The starting design is a 117-residue nanobody that sits against its target, a DUF5511 family protein from the Terrabacteria group, using CDR2, CDR3 and one face of its framework. The structures and outcomes below are all computed, and no experiment backs them.

Target: MSKESAGNLYFIEFVDVSKQSIHLWDFIDNKKSIYIGTPEEIKFYNAAFEEAMEYNIYLFVEYDTDNKSIVH

Starting nanobody: QVQLQESGGGLVQAGGSLRLSCAASGSTSDIIGMGWYRQAPGKQRELVAVINENGTAYADSVKGRFTISRDNAKNTVYLQMDSLRPEDTAVYYCNAEVLAGTFRFYWGQGTQVTVSS

In silico complex, binder last:
Amino acid sequence: MSKESAGNLYFIEFVDVSKQSIHLWDFIDNKKSIYIGTPEEIKFYNAAFEEAMEYNIYLFVEYDTDNKSIVH
Amino acid sequence: QVQLQESGGGLVQAGGSLRLSCAASGSTSDIIGMGWYRQAPGKQRELVAVINENGTAYADSVKGRFTISRDNAKNTVYLQMDSLRPEDTAVYYCNAEVLAGTFRFYWGQGTQVTVSS
């Protein structure tokens, strides 16, 4: 059995600016992943995460586990 | 810009069923996920279900009773709600998450679901 998926349903659990990391949780497979980003990426996702938290919503992203990148 | 139109709410007896619909229009190609949230009086809005191209997820309180699905041809998501309970009483909001340069979150105006015992 093989499957190919460019992304999966992940949400941003939190952003750690001091470590330049985005902590992701896959609701479907119950897996956690850590994405190390550039300063620009961390600034972008931290702002989006803070907005999502203000409205008490989950911020979902597509995460490509093969390439270890957030799909834009 | 994305606009969301909900329908299907109403009054139903406990144990009954309802099907909510949410039709998306506008710049729908940038939608990366859609879902349903609900808010009961005096409570914070909570996630009910979410769907994207790779799967679905549900709040523990609705697993096995609610099913989210999508008709890509119509840009419409559905929430089938079975075995309804009085605690499911809430305003249900459709949500779309859009990524086009920045993240944007779009909401419907909400549809009331009332489950009487």
């Amino acid at each position: 059995m093989s499957k190919e998926s460019a992304g999966n349903l992940y949400f941003i659990e939190f952003v750690d600016v001091s470590k330049q990391s985005i902590h992701l949780w896959d609701f479907i497979d119950n897996k956690k992943s850590i994405y190390i980003g550039t300063p620009e990426e961390i600034k972008f996702y931290n702002a989006a995460f803070e907005e999502a938290m203000e409205y008490n919503i989950y911020l979902f992203v597509e995460y490509d586990t093969d390439n270890k990148s957030i799909v834009h | 810009q994305v606009q969301l139109q909900e329908s299907g709410g109403g009054l139903v007896q406990a144990g009954g069923s309802l099907r909510l619909s949410c039709a998306a229009s506008g710049s729908t190609s940038d939608i990366i996920g859609m879902g349903w949230y609900r808010q009961a009086p005096g409570k914070q809005r909570e996630l009910v279900a979410v769907i994207n191209e790779n799967g679905t997820a549900y709040a523990d309180s609705v697993k096995g009773r609610f099913t989210i699905s999508r008709d890509n041809a119509k840009n419409t998501v559905y929430l089938q709600m079975d075995s309804l309970r009085p605690e499911d009483t809430a305003v249900y909001y459709c949500n779309a998450e859009v990524l086009a340069g920045t993240f944007r979150f779009y909401w419907g105006q909400g549809t009331q679901v009332t489950v009487s015992s």

Numbering runs sequentially along each chain, not by an antibody scheme. Residues belong to the nanobody unless marked as the target's.

Framework residues Tyr37, Arg45, Leu47 and Trp107 line up along the target's Tyr55 to Phe60 stretch. CDR2 lies by target Gly7 to Leu9, Phe27 and Phe60. In CDR3, Glu97 hydrogen-bonds to the target's Phe60 backbone, while Phe103 and Phe105 rest between a target helix and the adjoining loop. Each mutant is built on and compared with the best design so far, the reference.

For the I32Q/F105L mutant, the interface is predicted to bind worse. Ile32 in CDR1 only grazes target Phe60, whereas Phe105 covers target Ala52, Ile57 and Leu59. Leucine may be too small for that patch, but the mutant cannot be placed reliably and either mutation could be responsible.

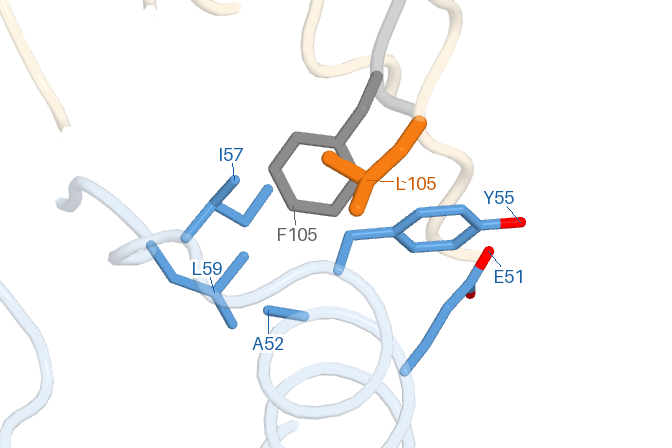
F105L beside target Ala52, Ile57 and Leu59, with the old side chain gray, the new one orange and target residues blue. Only one of the repeated predictions is pictured each time, with dashes for its possible hydrogen bonds; the description keeps to bonds found in a majority of the models.

With F103D/F105P, the nanobody is predicted to grip worse. Phe103 normally nestles among target Phe44, Tyr45, Ala48 and Leu59. No dependable pose emerges, plausibly because aspartate brings charge to a greasy site while proline removes the neighboring aromatic ring and constrains the backbone.

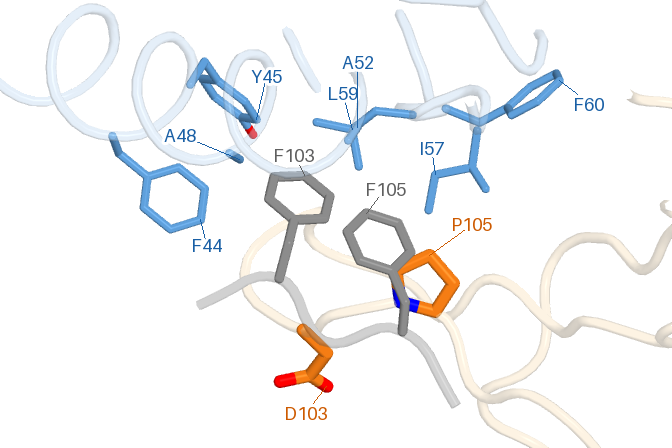
F103D and F105P with target Phe44, Tyr45, Ile57 and Leu59.

N52F/L99N leaves predicted binding about level. Phe52 keeps the contact with target Leu9 and adds Phe60, but Asn99 gives up leucine's contact with target His72. Arg45 loses its bond to the target's Tyr55 backbone, and Glu53 no longer sits near the like-charged target Glu62. Gains and losses may cancel.

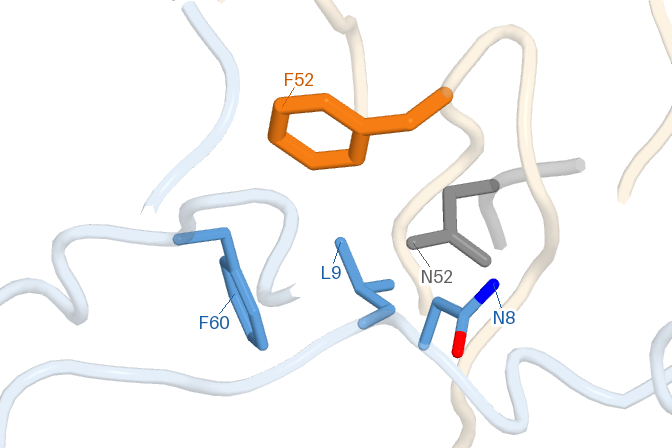
N52F near target Asn8, Leu9 and Phe60.

The T102I/F103L interface is modelled as binding worse, and its placement is uncertain. Thr102 merely brushes target Phe44, so I suspect the well-embedded position 103, where leucine stays hydrophobic but lacks the broad, flat ring.

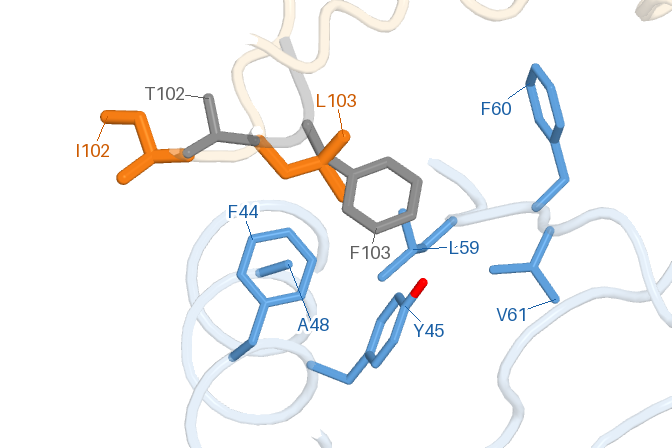
F103L and T102I by target Phe44, Tyr45, Ala48 and Leu59.

With Y58F/T102R, the predicted grip is far better, and this becomes the reference. The contacts don't explain it. Position 58 in CDR2 has no consistent target contact with or without its hydroxyl, and Arg102 skims target Phe44 just as threonine does. Neither mutation can be credited alone.

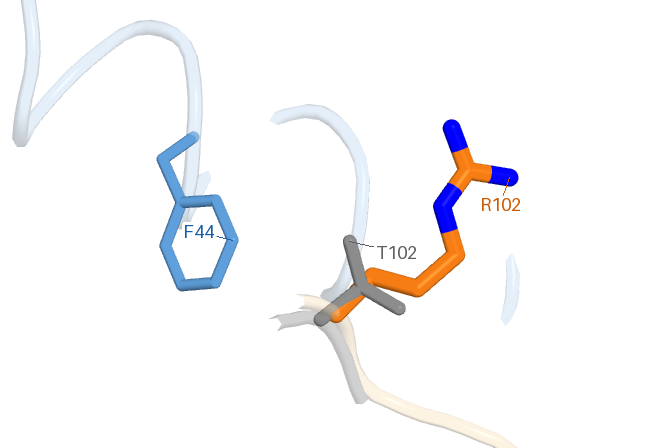
T102R next to target Phe44.

G101S/F103L sends predicted binding sharply down, with no trustworthy pose. Leucine again replaces the ring at 103. Gly101 has little contact with target Phe44, though its flexibility could matter to the shape of CDR3.

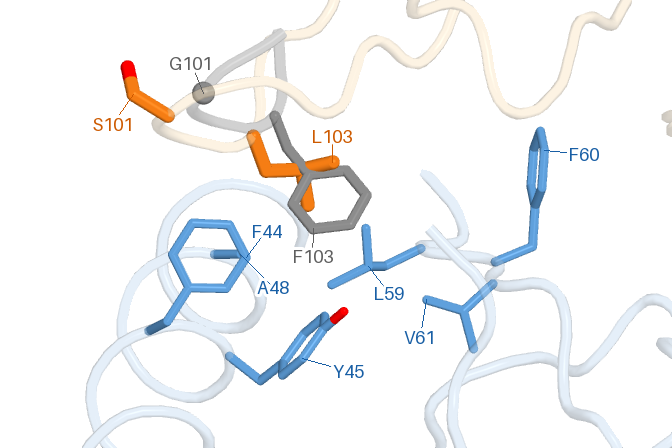
F103L and G101S with target Phe44, Tyr45, Ala48 and Leu59.

For N52K/F103W, the interface is predicted to bind about the same. Trp103 keeps the phenylalanine's partners and also reaches target His72, suggesting the site accepts a larger aromatic. Lys52 retains target Leu9 and adds contact and a backbone hydrogen bond with target Phe60, while Glu97 loses both with that residue. It looks like an exchange, and the reference stands.

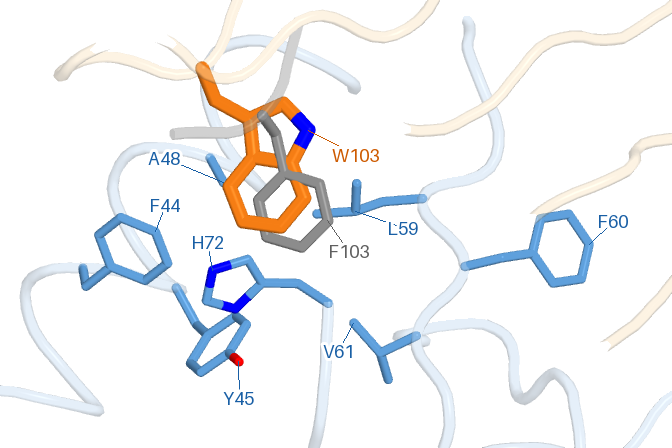
F103W among target Phe44, Tyr45, Ala48, Leu59 and His72.

With E97D/G101A, the modelled grip is far worse and the pose unresolved. Glu97 lies against target Phe60 and bonds to its backbone. Aspartate keeps the charge but is one carbon shorter, so it may not reach. Alanine could also stiffen the loop at 101.

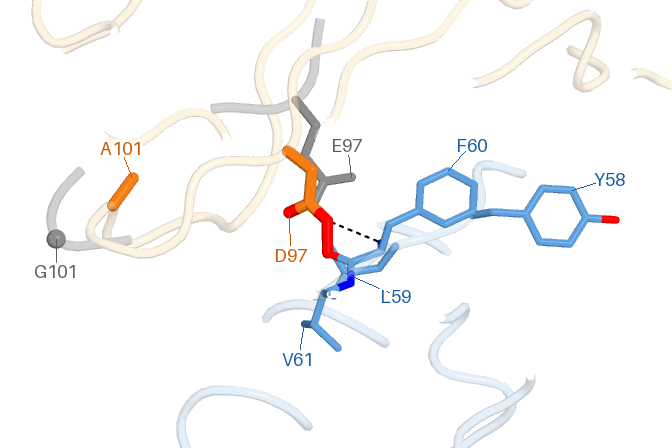
E97D and G101A with target Tyr58 to Val61.

A57W/R102F brings a steep fall in predicted binding, without a reliable pose. Ala57 already touches target Phe27, so tryptophan may simply not fit. The mutant also replaces the recently acquired Arg102, beside target Phe44, which confounds that reading.

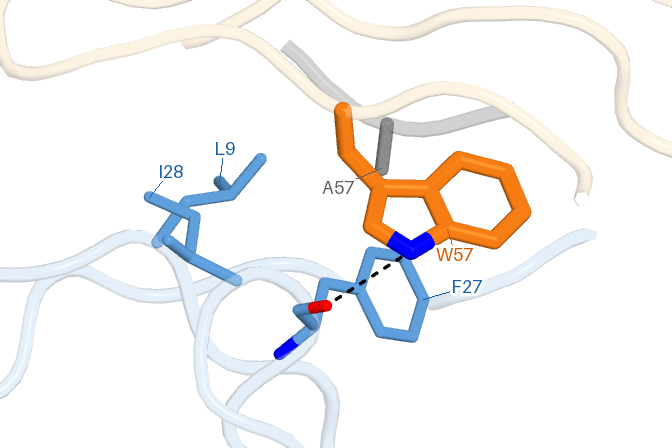
A57W near target Leu9, Phe27 and Ile28.

The T56P/E97D interface is expected to bind far worse, and it too cannot be placed with confidence. Thr56 only skirts target Leu9 and Ile28, although proline could distort CDR2. A second drop involving Asp97 strengthens the suspicion that glutamate's length matters.

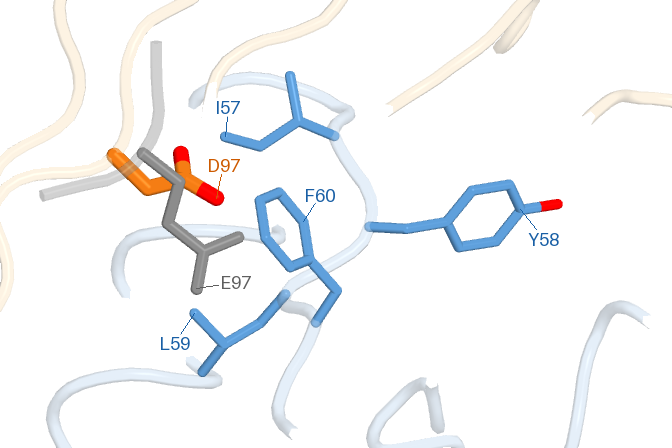
E97D alongside target Ile57 to Phe60.

With N54G/A57L, the nanobody is predicted to hold on less well. Gly54 loses asparagine's contact and backbone hydrogen bond with target Asn8. Leu57 reaches target Ile28 as well as Phe27, but Leu47 loses its own contact with target Phe27, so the added bulk may displace existing packing.

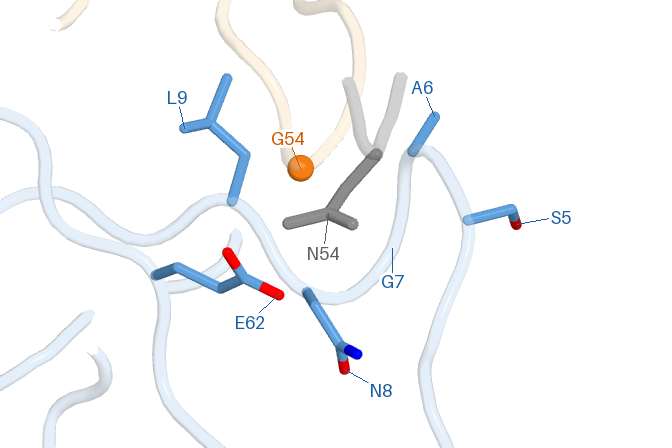
N54G by target Ser5 to Leu9 and Glu62.

For I32V/F105M, predicted binding heads far down and no clear pose forms. Valine is a modest trim at the edge of target Phe60. The likelier cause is flexible methionine replacing the rigid ring that covers target Glu51, Ala52, Ile57 and Leu59.

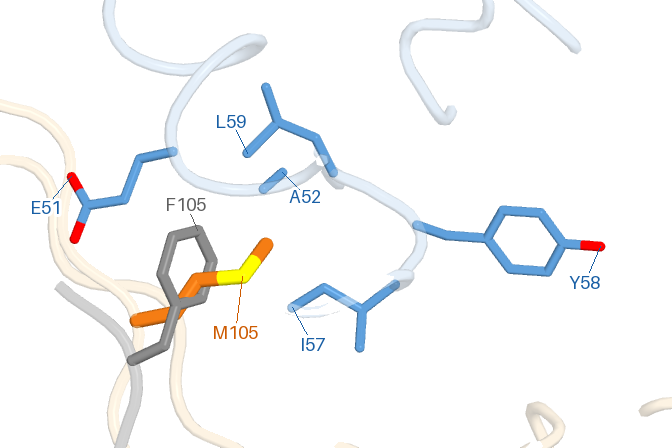
F105M with target Glu51, Ala52, Ile57 and Leu59.

The G33V/F105Y interface is predicted to bind better, making it the new reference. Val33 in CDR1 meets target Phe60, where glycine offers no side chain. Tyr105 stays on target Ile57 and trades its other packing for a hydrogen bond to the target's Tyr58 backbone. Val50 also gains target Leu9, and Arg45 a bond to the target's Asn56 backbone. Either mutation could be helping.

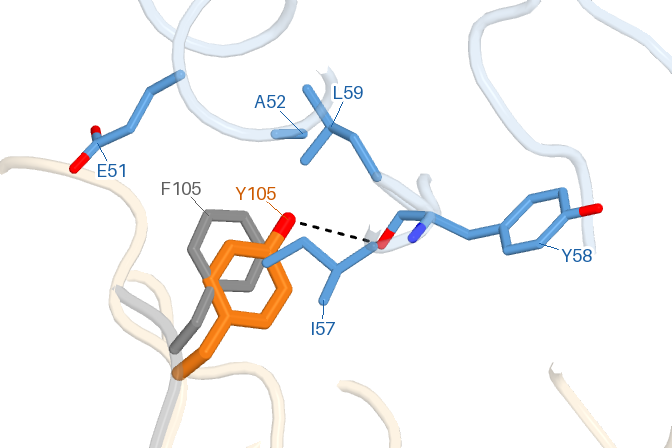
F105Y near target Ala52, Ile57, Tyr58 and Leu59.

With A57F/E97L, the computed grip is far worse, leaving no credible pose. Phenylalanine may crowd target Phe27, and a leucine side chain cannot make Glu97's hydrogen bond to the target's Phe60 backbone.

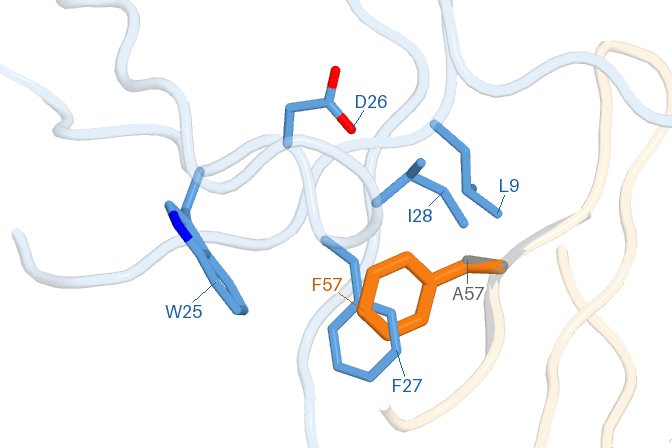
A57F, laid onto the earlier design's pose, near target Leu9, Phe27 and Ile28.

G55D/A57G moves predicted binding up and is carried forward. Where Gly55 hardly reaches target Leu9, Asp55 lies against target Gly7, Leu9 and Ile28 and hydrogen-bonds to the Asn8 backbone. Gly57 eases off target Phe27, which Val50 now contacts. Asn52 also bonds to the target's Asn8 backbone, while Asn54 loses a bond to target Glu62. My inference is that the pair lets CDR2 settle more snugly.

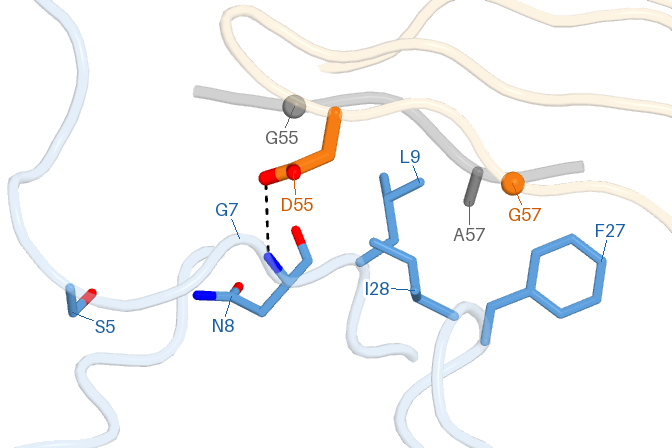
G55D and A57G with target Gly7, Asn8, Leu9, Phe27 and Ile28.

For E53S/N54R, the interface is predicted to bind much as before, so the reference is unchanged. Neither original residue now contacts the target consistently. Both replacements only graze target Lys3, and Arg54 also Asn8. This peripheral spot seems to tolerate a shift in charge.

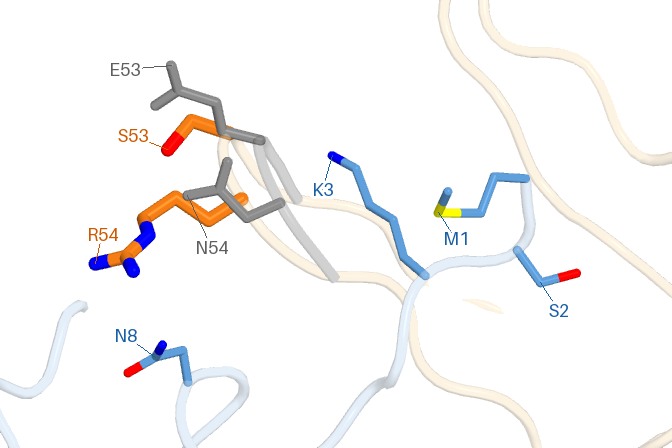
N54R and E53S near target Met1 to Lys3 and Asn8.

With F58W/F103M, the predicted grip is far worse. Position 58 remains marginal to target Phe27. Met103 keeps target Ala48 and Leu59 but loses Phe44 and Tyr45, consistent with a need for ring-against-ring packing. Arg45 and Asn52 each lose a hydrogen bond too, and new contacts from Asp55, Leu99 and Tyr105 apparently fail to compensate.

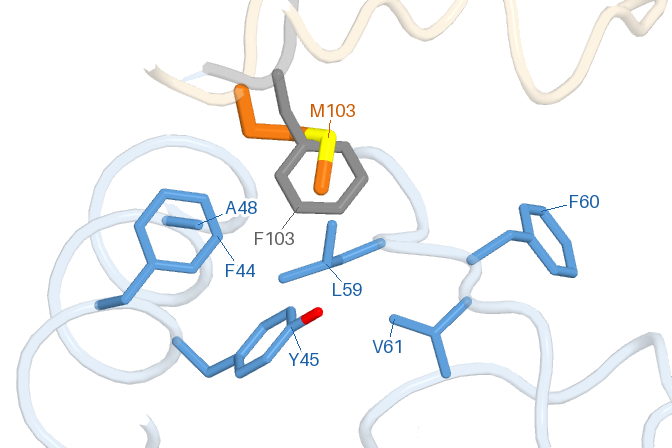
F103M among target Phe44, Tyr45, Ala48 and Leu59.

D55N/G57L takes predicted binding a long way down. Asn55 retains only target Leu9, dropping Gly7, Ile28 and the Asn8 backbone bond. Leu57 touches target Phe27, but Val50 loses target Leu9 and Phe27, and Leu47 loses target Phe60, though Asn52 finds a bond to target Glu62. Bulk at 57 may prop the surfaces apart, and a neutral amide may accept the backbone bond less well than a carboxylate.

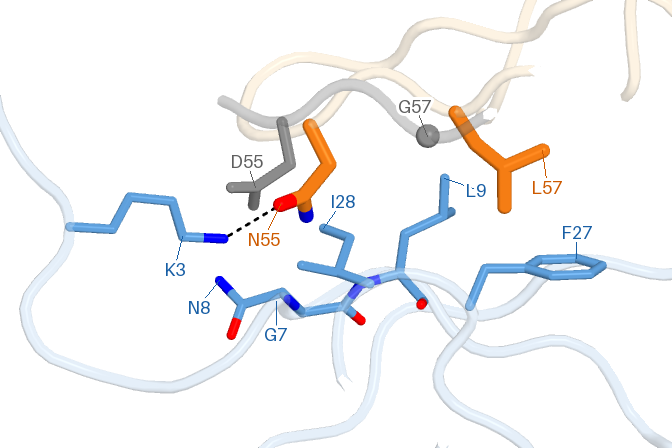
D55N and G57L with target Gly7, Asn8, Leu9, Phe27 and Ile28.

The best design overall carries G33V/G55D/A57G/Y58F/T102R/F105Y. It is predicted to bind far better than the start, with a confidently modelled interface.

Final nanobody: QVQLQESGGGLVQAGGSLRLSCAASGSTSDIIVMGWYRQAPGKQRELVAVINENDTGFADSVKGRFTISRDNAKNTVYLQMDSLRPEDTAVYYCNAEVLAGRFRYYWGQGTQVTVSS

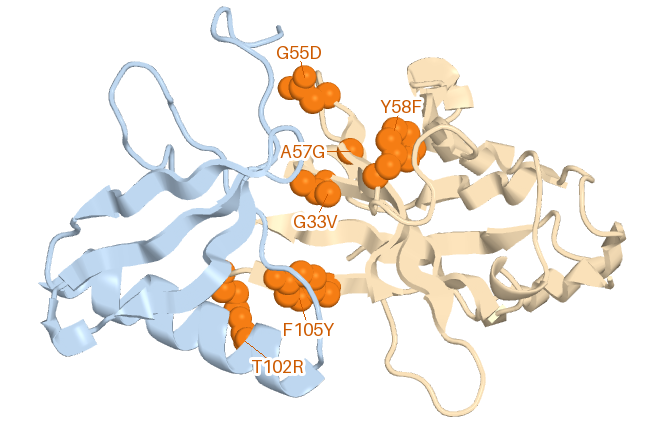
The final complex, with the target pale blue, the nanobody pale orange and side chains that differ from the start as orange spheres.

Every mutant changes a pair of residues, so single-position lessons are inferences. The predictions favor hydrophobic cover over target Phe60, Phe27, Leu9 and Ile57, shared among Val33, Tyr37, Leu47, Val50 and Trp107, with Leu99 at target His72. They favor aromatics in CDR3: phenylalanine or tryptophan at 103 against target Phe44 and Tyr45, and tyrosine or phenylalanine at 105 against target Ile57. Tyr105's hydrogen bond is absent from the final model, so I wouldn't rely on it.

The favored polar groups meet the target's backbone: Glu97 at Phe60, Tyr37 at Tyr58, Arg45 at Tyr55 and Asn56, and Asp55 and Asn52 at Asn8. Position 57 does best tiny, and Phe58 and Arg102 are worth keeping together although their predicted benefit is unexplained. Positions 52 and 53 look more forgiving. The predictions argue against non-aromatic residues at 103 or 105, a shorter or nonpolar side chain at 97, and anything bulky at 57.